Nanobody designs against a Eubacteriales methyltransferase

The target is a methyltransferase from Eubacteriales, or possibly one domain of it. The site combines exposed strands, the hydrophobic face of a helix and nearby loops.

Target sequence: MDKVLVEIQVPAINEVYDAFIPVDVQLGQVTELVGRLVEKLSDGNFRFSNTTVLCNAETGNIYDINIVVEELKIKNGSRFILI

Starting nanobody: QVQLVESGGGLVQAGGSLRLSCAVSGRTFSIIAVGWFRQAPGKEREFVAGIIFLLGKIYVADSAKGRFTISRDNAKNSVYLQMDSLKPEDTALYYCAAIDNALIFKARDEKNYDYWGQGTQVTVSS

The two are predicted to dock like this:
């Protein structure tokens, strides 16, 4: 399974994580997985919810959750903001 | 199963240098990162430097920036910590550790590390 190494910035808790994102799944599935894992790793200081989104850290754009990661120009070293 | 073996520790004068080695063996295909940690007597273990294998992304603790360099030799399956301008405050037991197949992690956080070496002693005299 191909994957990319990305950075996940979480401003609400002032933390930055590294993550391996599979390229063959929809971004919505990635957002849920990342959000749940960050909640666990932060001991609940970040809370995953149905409003949780991943944004491009450079542009601030929210990604279309129905598109597969490979089709979104996400690459090794891409940076995200988790809100 | 993964084994980590540190070497290169010893006694050195302040201002001197040492190079620590971490040999990684066993089922290493899923190892994604190696980090160096240290523990001085009476203190909590602390992060020193780490490298994520995919991009060679490096983290270095503030106390070591500009003095310590981490690198990896893929052919020898080893990770090195070059320690320059050593100070008595660097005296500690140094551990290498590895992260196995984690989806999301903080390389500075020891809780993310699955395998640990036995440690090598570094003693810096004034």

On the target, the strand from Glu15 to Phe20 mixes acidic and aromatic side chains. Leu5 and Glu7 also lie in a strand, Val34, Leu37, Val38 and Leu41 line the helix, and Asn76 and Gly77 sit in a loop. Numbering is sequential along each chain and follows no antibody scheme. All structures and effects on binding are computed predictions, not measurements.

1. The first design makes p.Phe105Lys in CDR3, where phenylalanine rests against target Asp18 and Phe20 and shares a backbone hydrogen bond with Asp18. The replacement is expected to hurt badly. No reliable binding pose emerges, perhaps because a charged, flexible chain cannot stand in for a ring beside target Phe20.

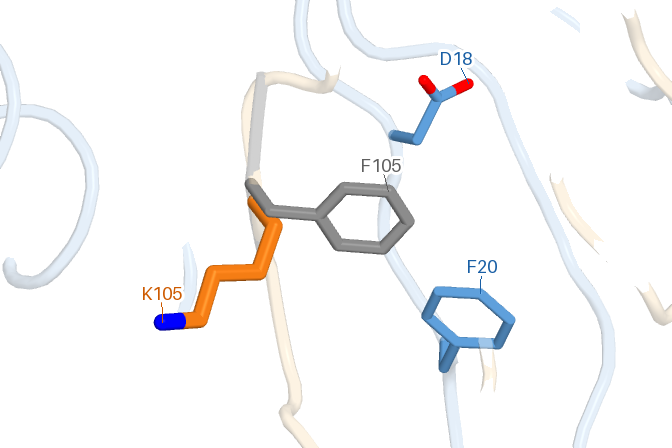
p.Phe105Lys, with the old side chain in gray, the new one in orange and target Asp18 and Phe20 in blue. Dashes in these pictures mark polar contacts in a single prediction; a bond that most other predictions lack is treated as absent in the text.

2. In CDR2, p.Leu55Met replaces a leucine that touches target Leu5 and Asn76. Little difference is expected, and the starting design stays the running best. Methionine keeps target Asn76 and trades Leu5 for Gly77, apparently an even exchange.

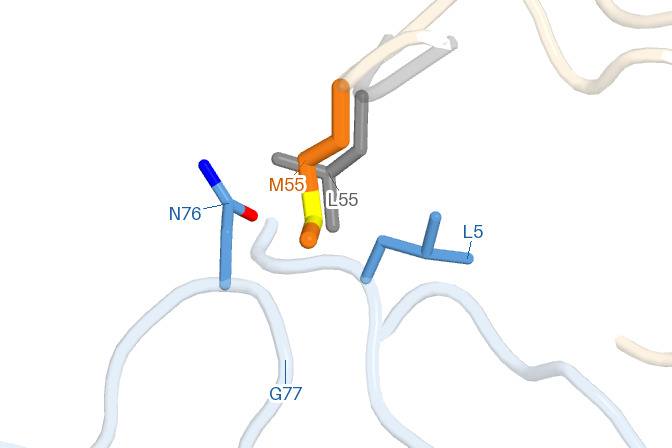
p.Leu55Met beside target Leu5, Asn76 and Gly77.

3. This design pairs p.Tyr59Leu in CDR2 with p.Ile104Leu in CDR3. The tyrosine hydrogen-bonds to target Asp18, while the isoleucine sits between strand and helix, against target Tyr17, Ala19, Leu37 and Leu41. Together they are expected to hurt greatly. Leu104 adds target Val34 and Val38, but Leu59 makes no lasting contact and binder Lys57 loses its salt bridge to target Glu7. The polar losses may outweigh the extra packing.

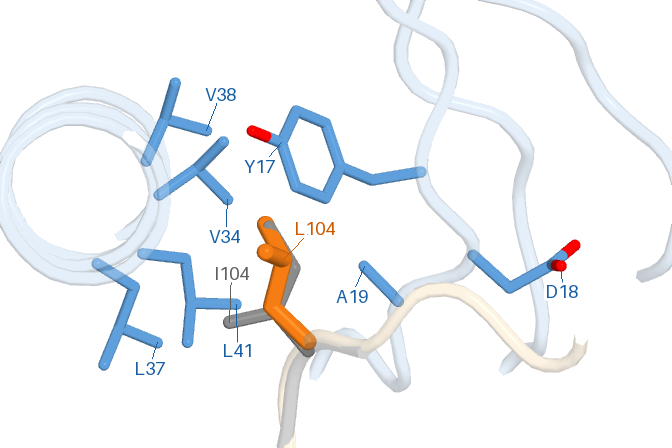
p.Ile104Leu among target Tyr17, Ala19, Val34, Leu37, Val38 and Leu41.

4. Next come p.Ile52Lys and p.Lys57Arg in CDR2, with p.Ile104Phe. Ile52 touches target Asp18, Lys57 forms salt bridges with target Glu7 and Asp18, and Ile104 spans strand and helix. The set is expected to hurt severely. Lys52 now pairs with both acids and Phe104 adds target Val38, but Arg57 comes close to target Arg79 and binder Tyr59 loses its hydrogen bond. Charge repulsion and a disturbed polar network are plausible causes.

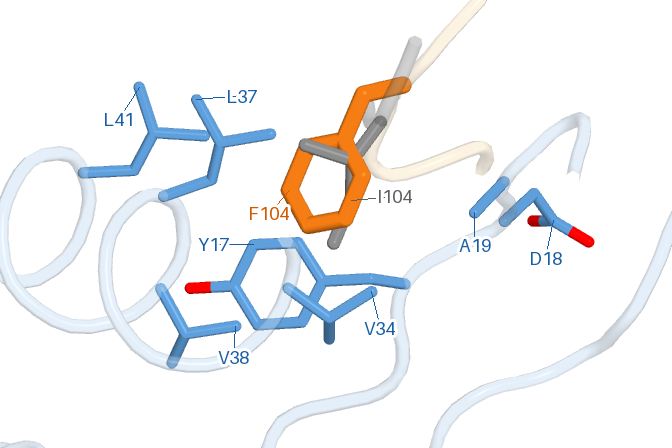
p.Ile104Phe with target Tyr17, Ala19, Leu37, Val38 and Leu41.

5. The replacement p.Phe105Trp enlarges the ring lying against target Asp18 and Phe20. It is expected neither to help nor to hurt, and is not kept. Tryptophan preserves those contacts and the backbone bond while reaching target Leu5, so there seems to be room for it.

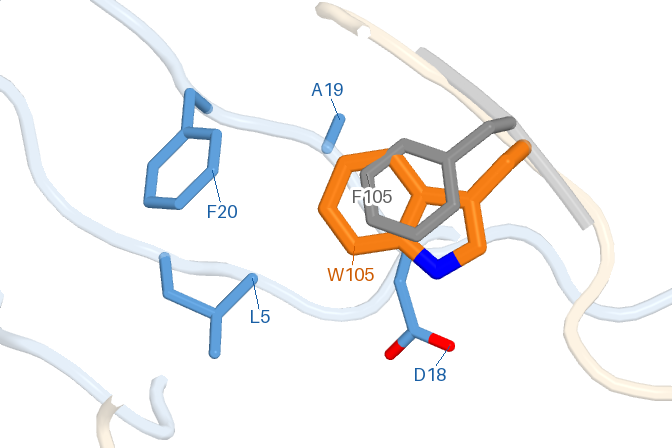
p.Phe105Trp with target Leu5, Asp18, Ala19 and Phe20.

6. Here p.Ile104Met joins p.Phe105Trp, changing both the residue between strand and helix and the ring beside target Phe20. The pair is expected to help and becomes the running best. Met104 adds target Val34 and Val38, and Trp105 adds target Leu5. Since tryptophan alone is neutral, the gain probably involves methionine's flexible reach toward the helix, alone or together with the larger ring.

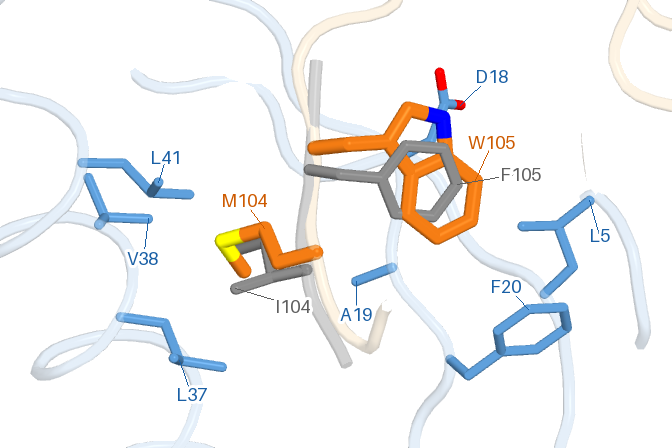
p.Ile104Met and p.Phe105Trp with target Leu5, Phe20, Leu37, Val38 and Leu41.

7. Adjacent CDR3 residues change in p.Trp105Tyr and p.Lys106Phe. Trp105 covers target Leu5, Asp18 and Phe20, while Lys106 lies along target Tyr17 and forms a salt bridge with Glu15. This is expected to hurt heavily. The complex cannot be modelled with confidence, so smaller ring coverage and loss of a polar partner for target Glu15 are only candidate explanations.

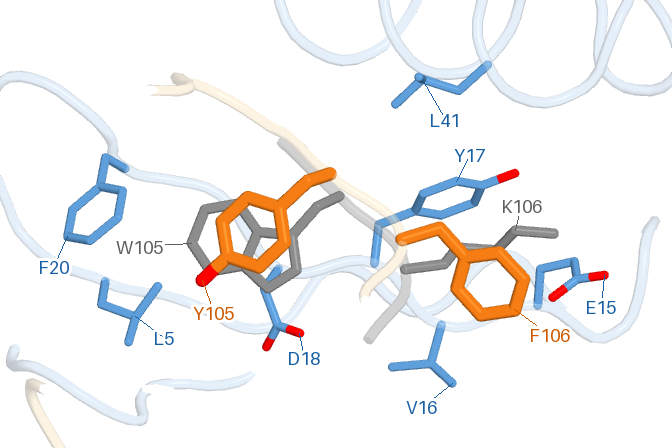
p.Trp105Tyr and p.Lys106Phe with target Leu5, Glu15, Tyr17, Asp18 and Phe20.

8. Farther along CDR3, p.Asn112Ile replaces a residue that only grazes target Leu41. It is expected to hurt. Isoleucine finds no consistent partner on the target, and so small a change in contacts does not explain the result.

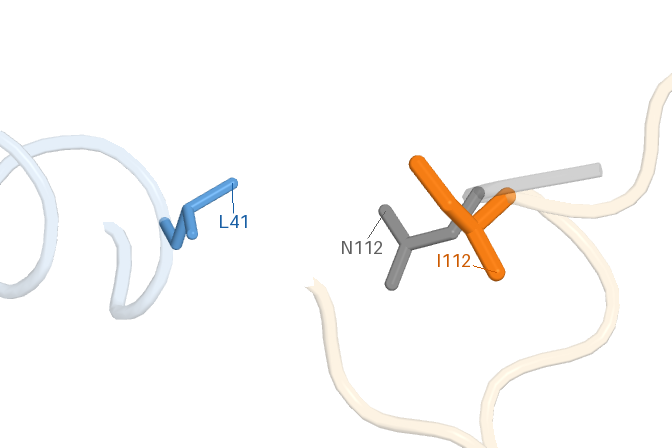
p.Asn112Ile near target Leu41.

9. The CDR3 replacements p.Ala102Val, p.Ala107Gly and p.Asn112Tyr alter residues that brush target Phe20, Asp18 and Leu41, respectively. The expected effect is negligible, and none is carried forward. Tyr112 settles against target Leu41, while Val102 and Gly107 stay marginal. These changes may matter little individually, or may offset one another.

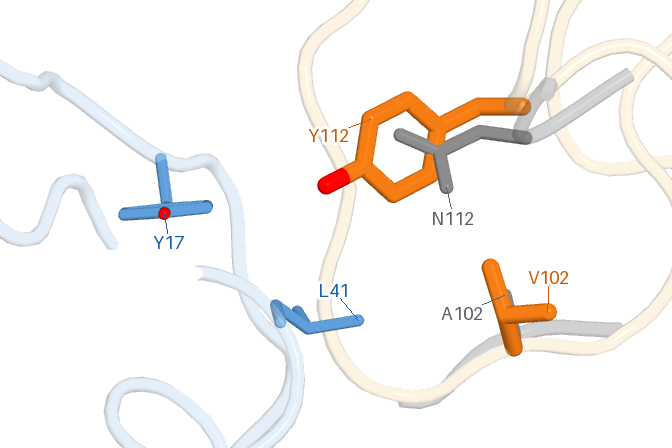
p.Asn112Tyr and p.Ala102Val with target Tyr17 and Leu41.

10. This design combines p.Leu54Met and p.Leu55Phe in CDR2 with p.Leu103Val in CDR3. In the running best, the first two leucines touch target Leu5 and Asn76, respectively, and the third shares a backbone hydrogen bond with target Phe20. The combination is expected to hurt. Met54 shifts from target Leu5 to Phe20, Phe55 adds target Gly77, and Val103 keeps the backbone bond. A poorer fit around target Leu5 is possible, but no one replacement can be blamed.

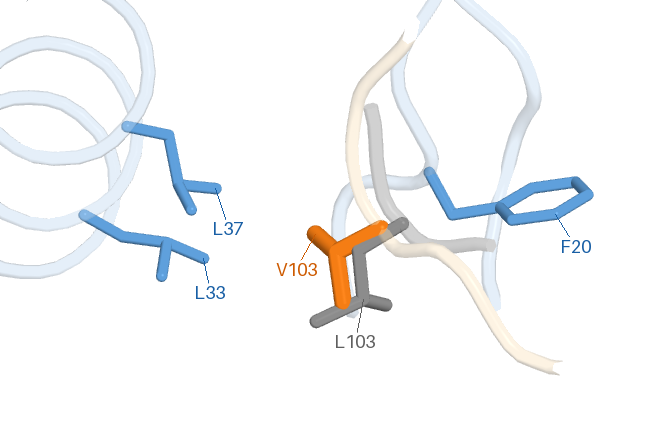
p.Leu103Val with target Phe20, Leu33 and Leu37.

11. With p.Ile52His, p.Met104His and p.Trp105Leu, the design alters a contact with target Asp18, the side chain reaching the helix and the ring over target Leu5 and Phe20. These are expected to hurt sharply. No dependable pose results. A polar histidine among hydrophobic residues and the loss of the ring could both contribute.

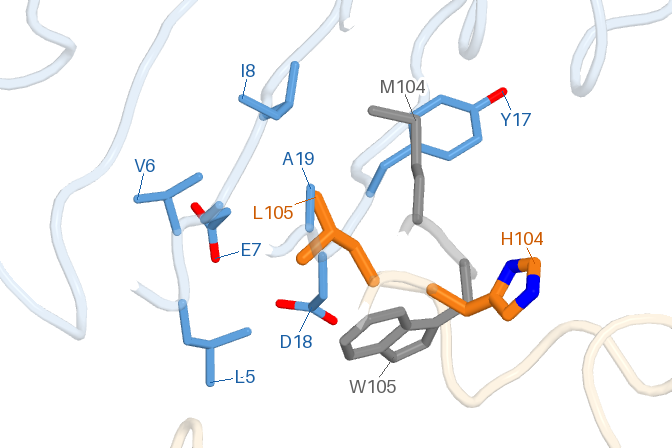
p.Trp105Leu and p.Met104His laid onto the earlier design's pose, with target Leu5, Ile8, Tyr17, Asp18 and Ala19.

12. In CDR1, p.Ile32Arg changes a residue touching target Phe20. It comes with p.Asp100Val and p.Asn112His in CDR3, where the aspartate has no stable target contact and the asparagine skims target Leu41. The trio is expected to help, and all three enter the running best. Arg32 still touches target Phe20 and His112 rests on target Leu41, while binder Leu54 regains target Phe20 and Leu55 picks up target Leu5 and Gly77. Val100 makes no steady contact. Better seating of the loops may explain the gain, though its source is unresolved.

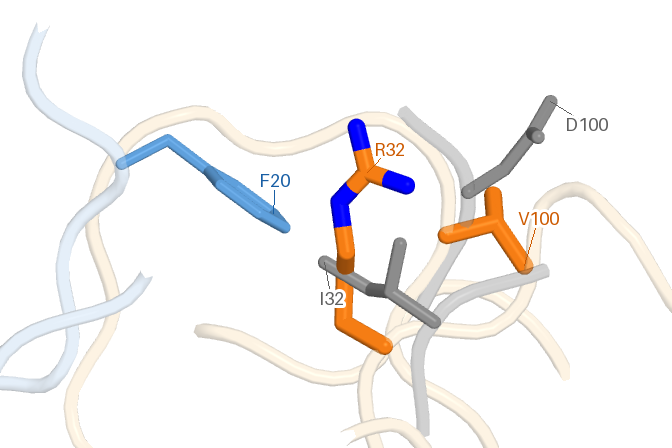
p.Ile32Arg and p.Asp100Val with target Phe20.

13. The single replacement p.Lys106Asn removes the lysine that lies on target Tyr17 and pairs with Glu15. It is expected to help, giving a new running best. Asn106 hydrogen-bonds to target Glu15 and keeps Tyr17. Elsewhere, binder Lys111 gains a salt bridge to target Asp43, and binder Tyr59 and Leu103 gain packing against target Val16 and Phe20, respectively, although Met104 leaves target Val34. The shorter polar side chain may let its neighbours sit closer.

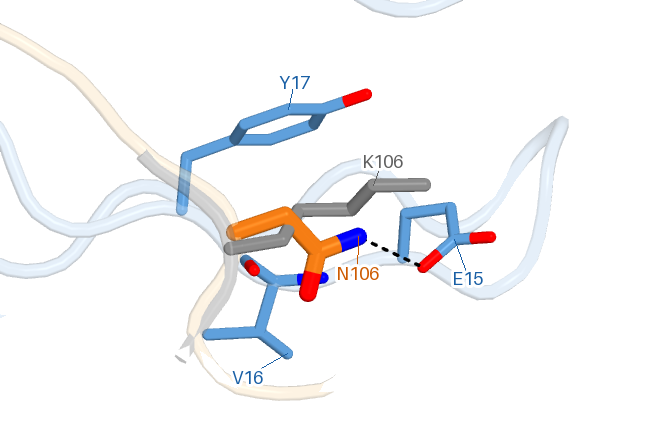
p.Lys106Asn beside target Glu15, Val16 and Tyr17.

14. In p.Trp105His, a smaller ring replaces the one covering target Leu5, Asp18 and Phe20. This is expected to hurt a great deal. Histidine keeps the backbone bond and packing with target Asp18 but loses Leu5 and Phe20, suggesting that hydrophobic coverage matters beyond the backbone pairing.

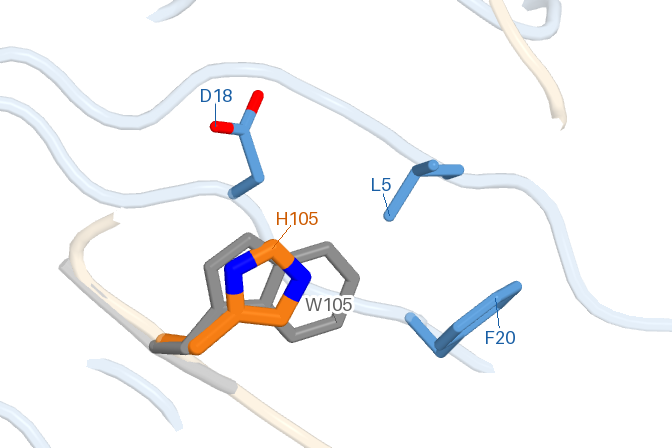
p.Trp105His with target Leu5, Asp18 and Phe20.

15. Both p.Leu54Val and p.Trp105Phe shrink side chains that touch target Leu5 and Phe20. The pair is expected to hurt markedly. Val54 keeps both contacts, whereas Phe105 holds only target Asp18. Phenylalanine matches tryptophan in the starting design, so the penalty may reflect the changed background, the valine or the double shortening.

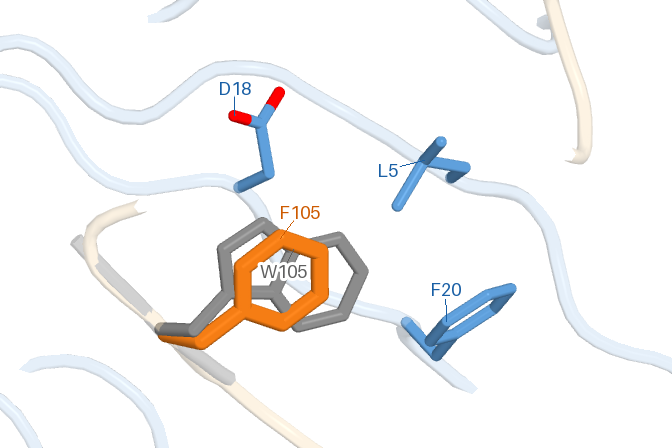
p.Trp105Phe with target Leu5, Asp18 and Phe20.

16. The CDR2 design p.Leu55Tyr with p.Tyr59Arg changes a leucine against target Leu5, Asn76 and Gly77, and a tyrosine against target Val16 and Asp18. Predicted binding is about level, so the running best stands. Tyr55 keeps the same partners. Arg59 forms salt bridges with target Glu7 and Asp18 as binder Lys57 loses them, which looks like a handover with no net gain.

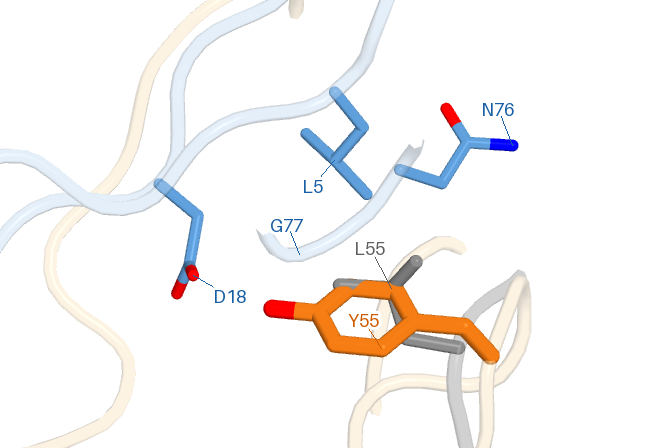
p.Leu55Tyr with target Leu5, Asp18, Asn76 and Gly77.

17. The reversion p.Met104Ile removes a methionine now touching target Ile8, Tyr17, Ala19, Leu37, Val38 and Leu41. No real change is expected, and methionine stays. Isoleucine gives up target Ile8 and Val38 but holds the rest, so the extra reach appears dispensable in this background.

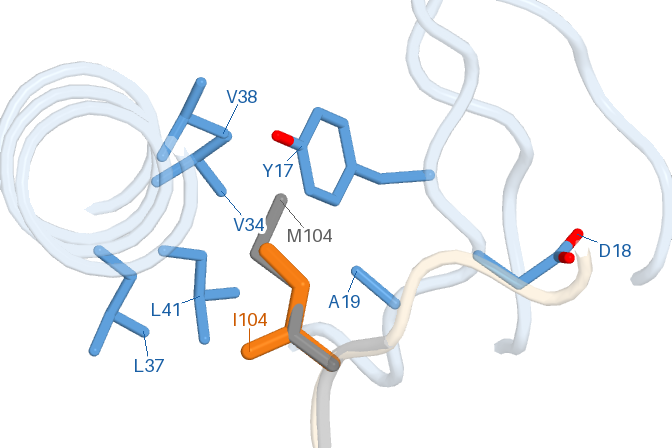
p.Met104Ile among target Tyr17, Ala19, Leu37, Val38 and Leu41.

18. The replacements p.Arg32Phe and p.His112Tyr alter residues against target Phe20 and Leu41, respectively. They are expected to hurt substantially. Both new rings keep those partners, but binder Leu54 loses target Phe20 and Tyr59 loses its packing against target Val16 and Asp18. The cost may arise indirectly through CDR2, and cannot be assigned to either replacement.

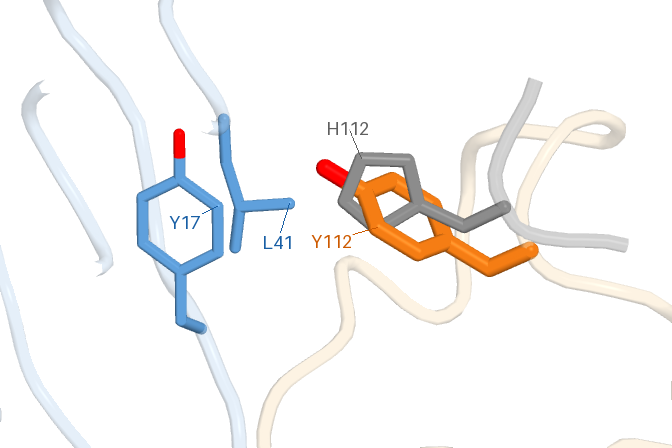
p.His112Tyr with target Tyr17 and Leu41.

19. This design makes p.Arg32Met, p.Leu103Trp and p.Asn106Lys. Arg32 and Leu103 both touch target Phe20, and Asn106 hydrogen-bonds to target Glu15. The set is expected to hurt strongly. Met32 and Trp103 keep target Phe20, Trp103 adds target Lys3, and Lys106 restores its salt bridge, while binder Tyr59 loses target Val16. Undoing the helpful asparagine probably contributes, though the other replacements may share the cost.

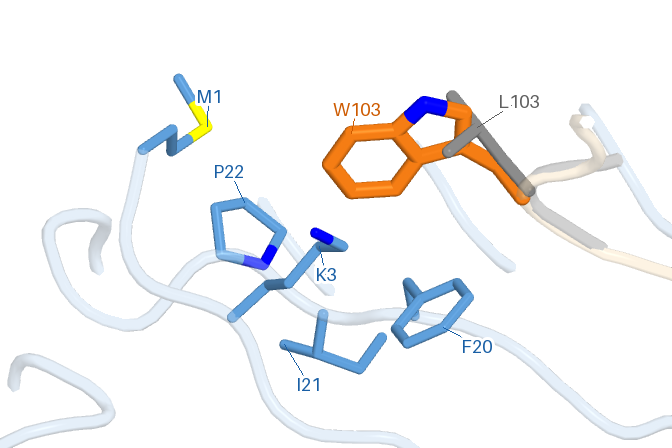
p.Leu103Trp with target Met1, Lys3, Phe20, Ile21 and Pro22.

The best overall is design 13, predicted to bind far better than the start. It carries p.Ile32Arg, p.Asp100Val, p.Ile104Met, p.Phe105Trp, p.Lys106Asn and p.Asn112His.

Final nanobody: QVQLVESGGGLVQAGGSLRLSCAVSGRTFSIRAVGWFRQAPGKEREFVAGIIFLLGKIYVADSAKGRFTISRDNAKNSVYLQMDSLKPEDTALYYCAAIVNALMWNARDEKHYDYWGQGTQVTVSS

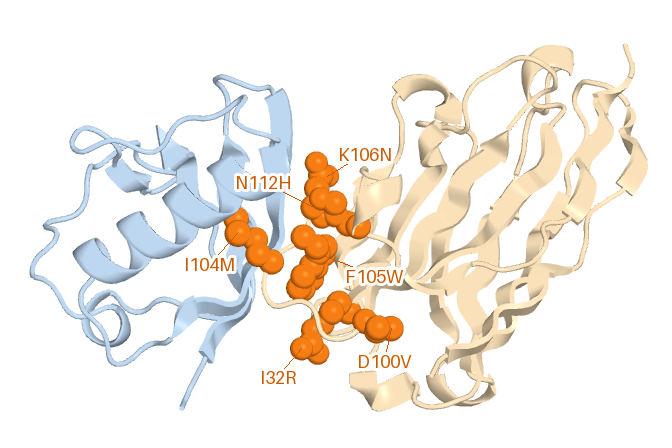
The final complex, with the target in pale blue, the binder in pale orange and side chains that differ from the start as orange spheres.

The predictions favor a binder whose CDR3 pairs with the target strand, through backbone hydrogen bonds from positions 103 and 105 to target Phe20 and Asp18. Binder position 105 suits a large hydrophobic aromatic, most dependably tryptophan, and 104 suits methionine or isoleucine between strand and helix. At 106, a short, neutral hydrogen-bonding asparagine is preferred to lysine. In CDR2, the favored arrangement has leucine at 54, a more freely chosen hydrophobic side chain at 55, and polar residues at 57 and 59 that offer a positive charge to target Glu7 and Asp18. Binder Arg32, Val100 and His112 are supported as a group.

The predictions argue against lysine or histidine at binder position 105 and isoleucine at 112. Combined replacements also suggest avoiding positive charge near target Arg79, a residue at 59 that cannot bond to target Asp18, and shrinking 54 and 105 together. An added contact or salt bridge does not by itself improve predicted binding, so each is best judged alongside what the other loops gain or lose.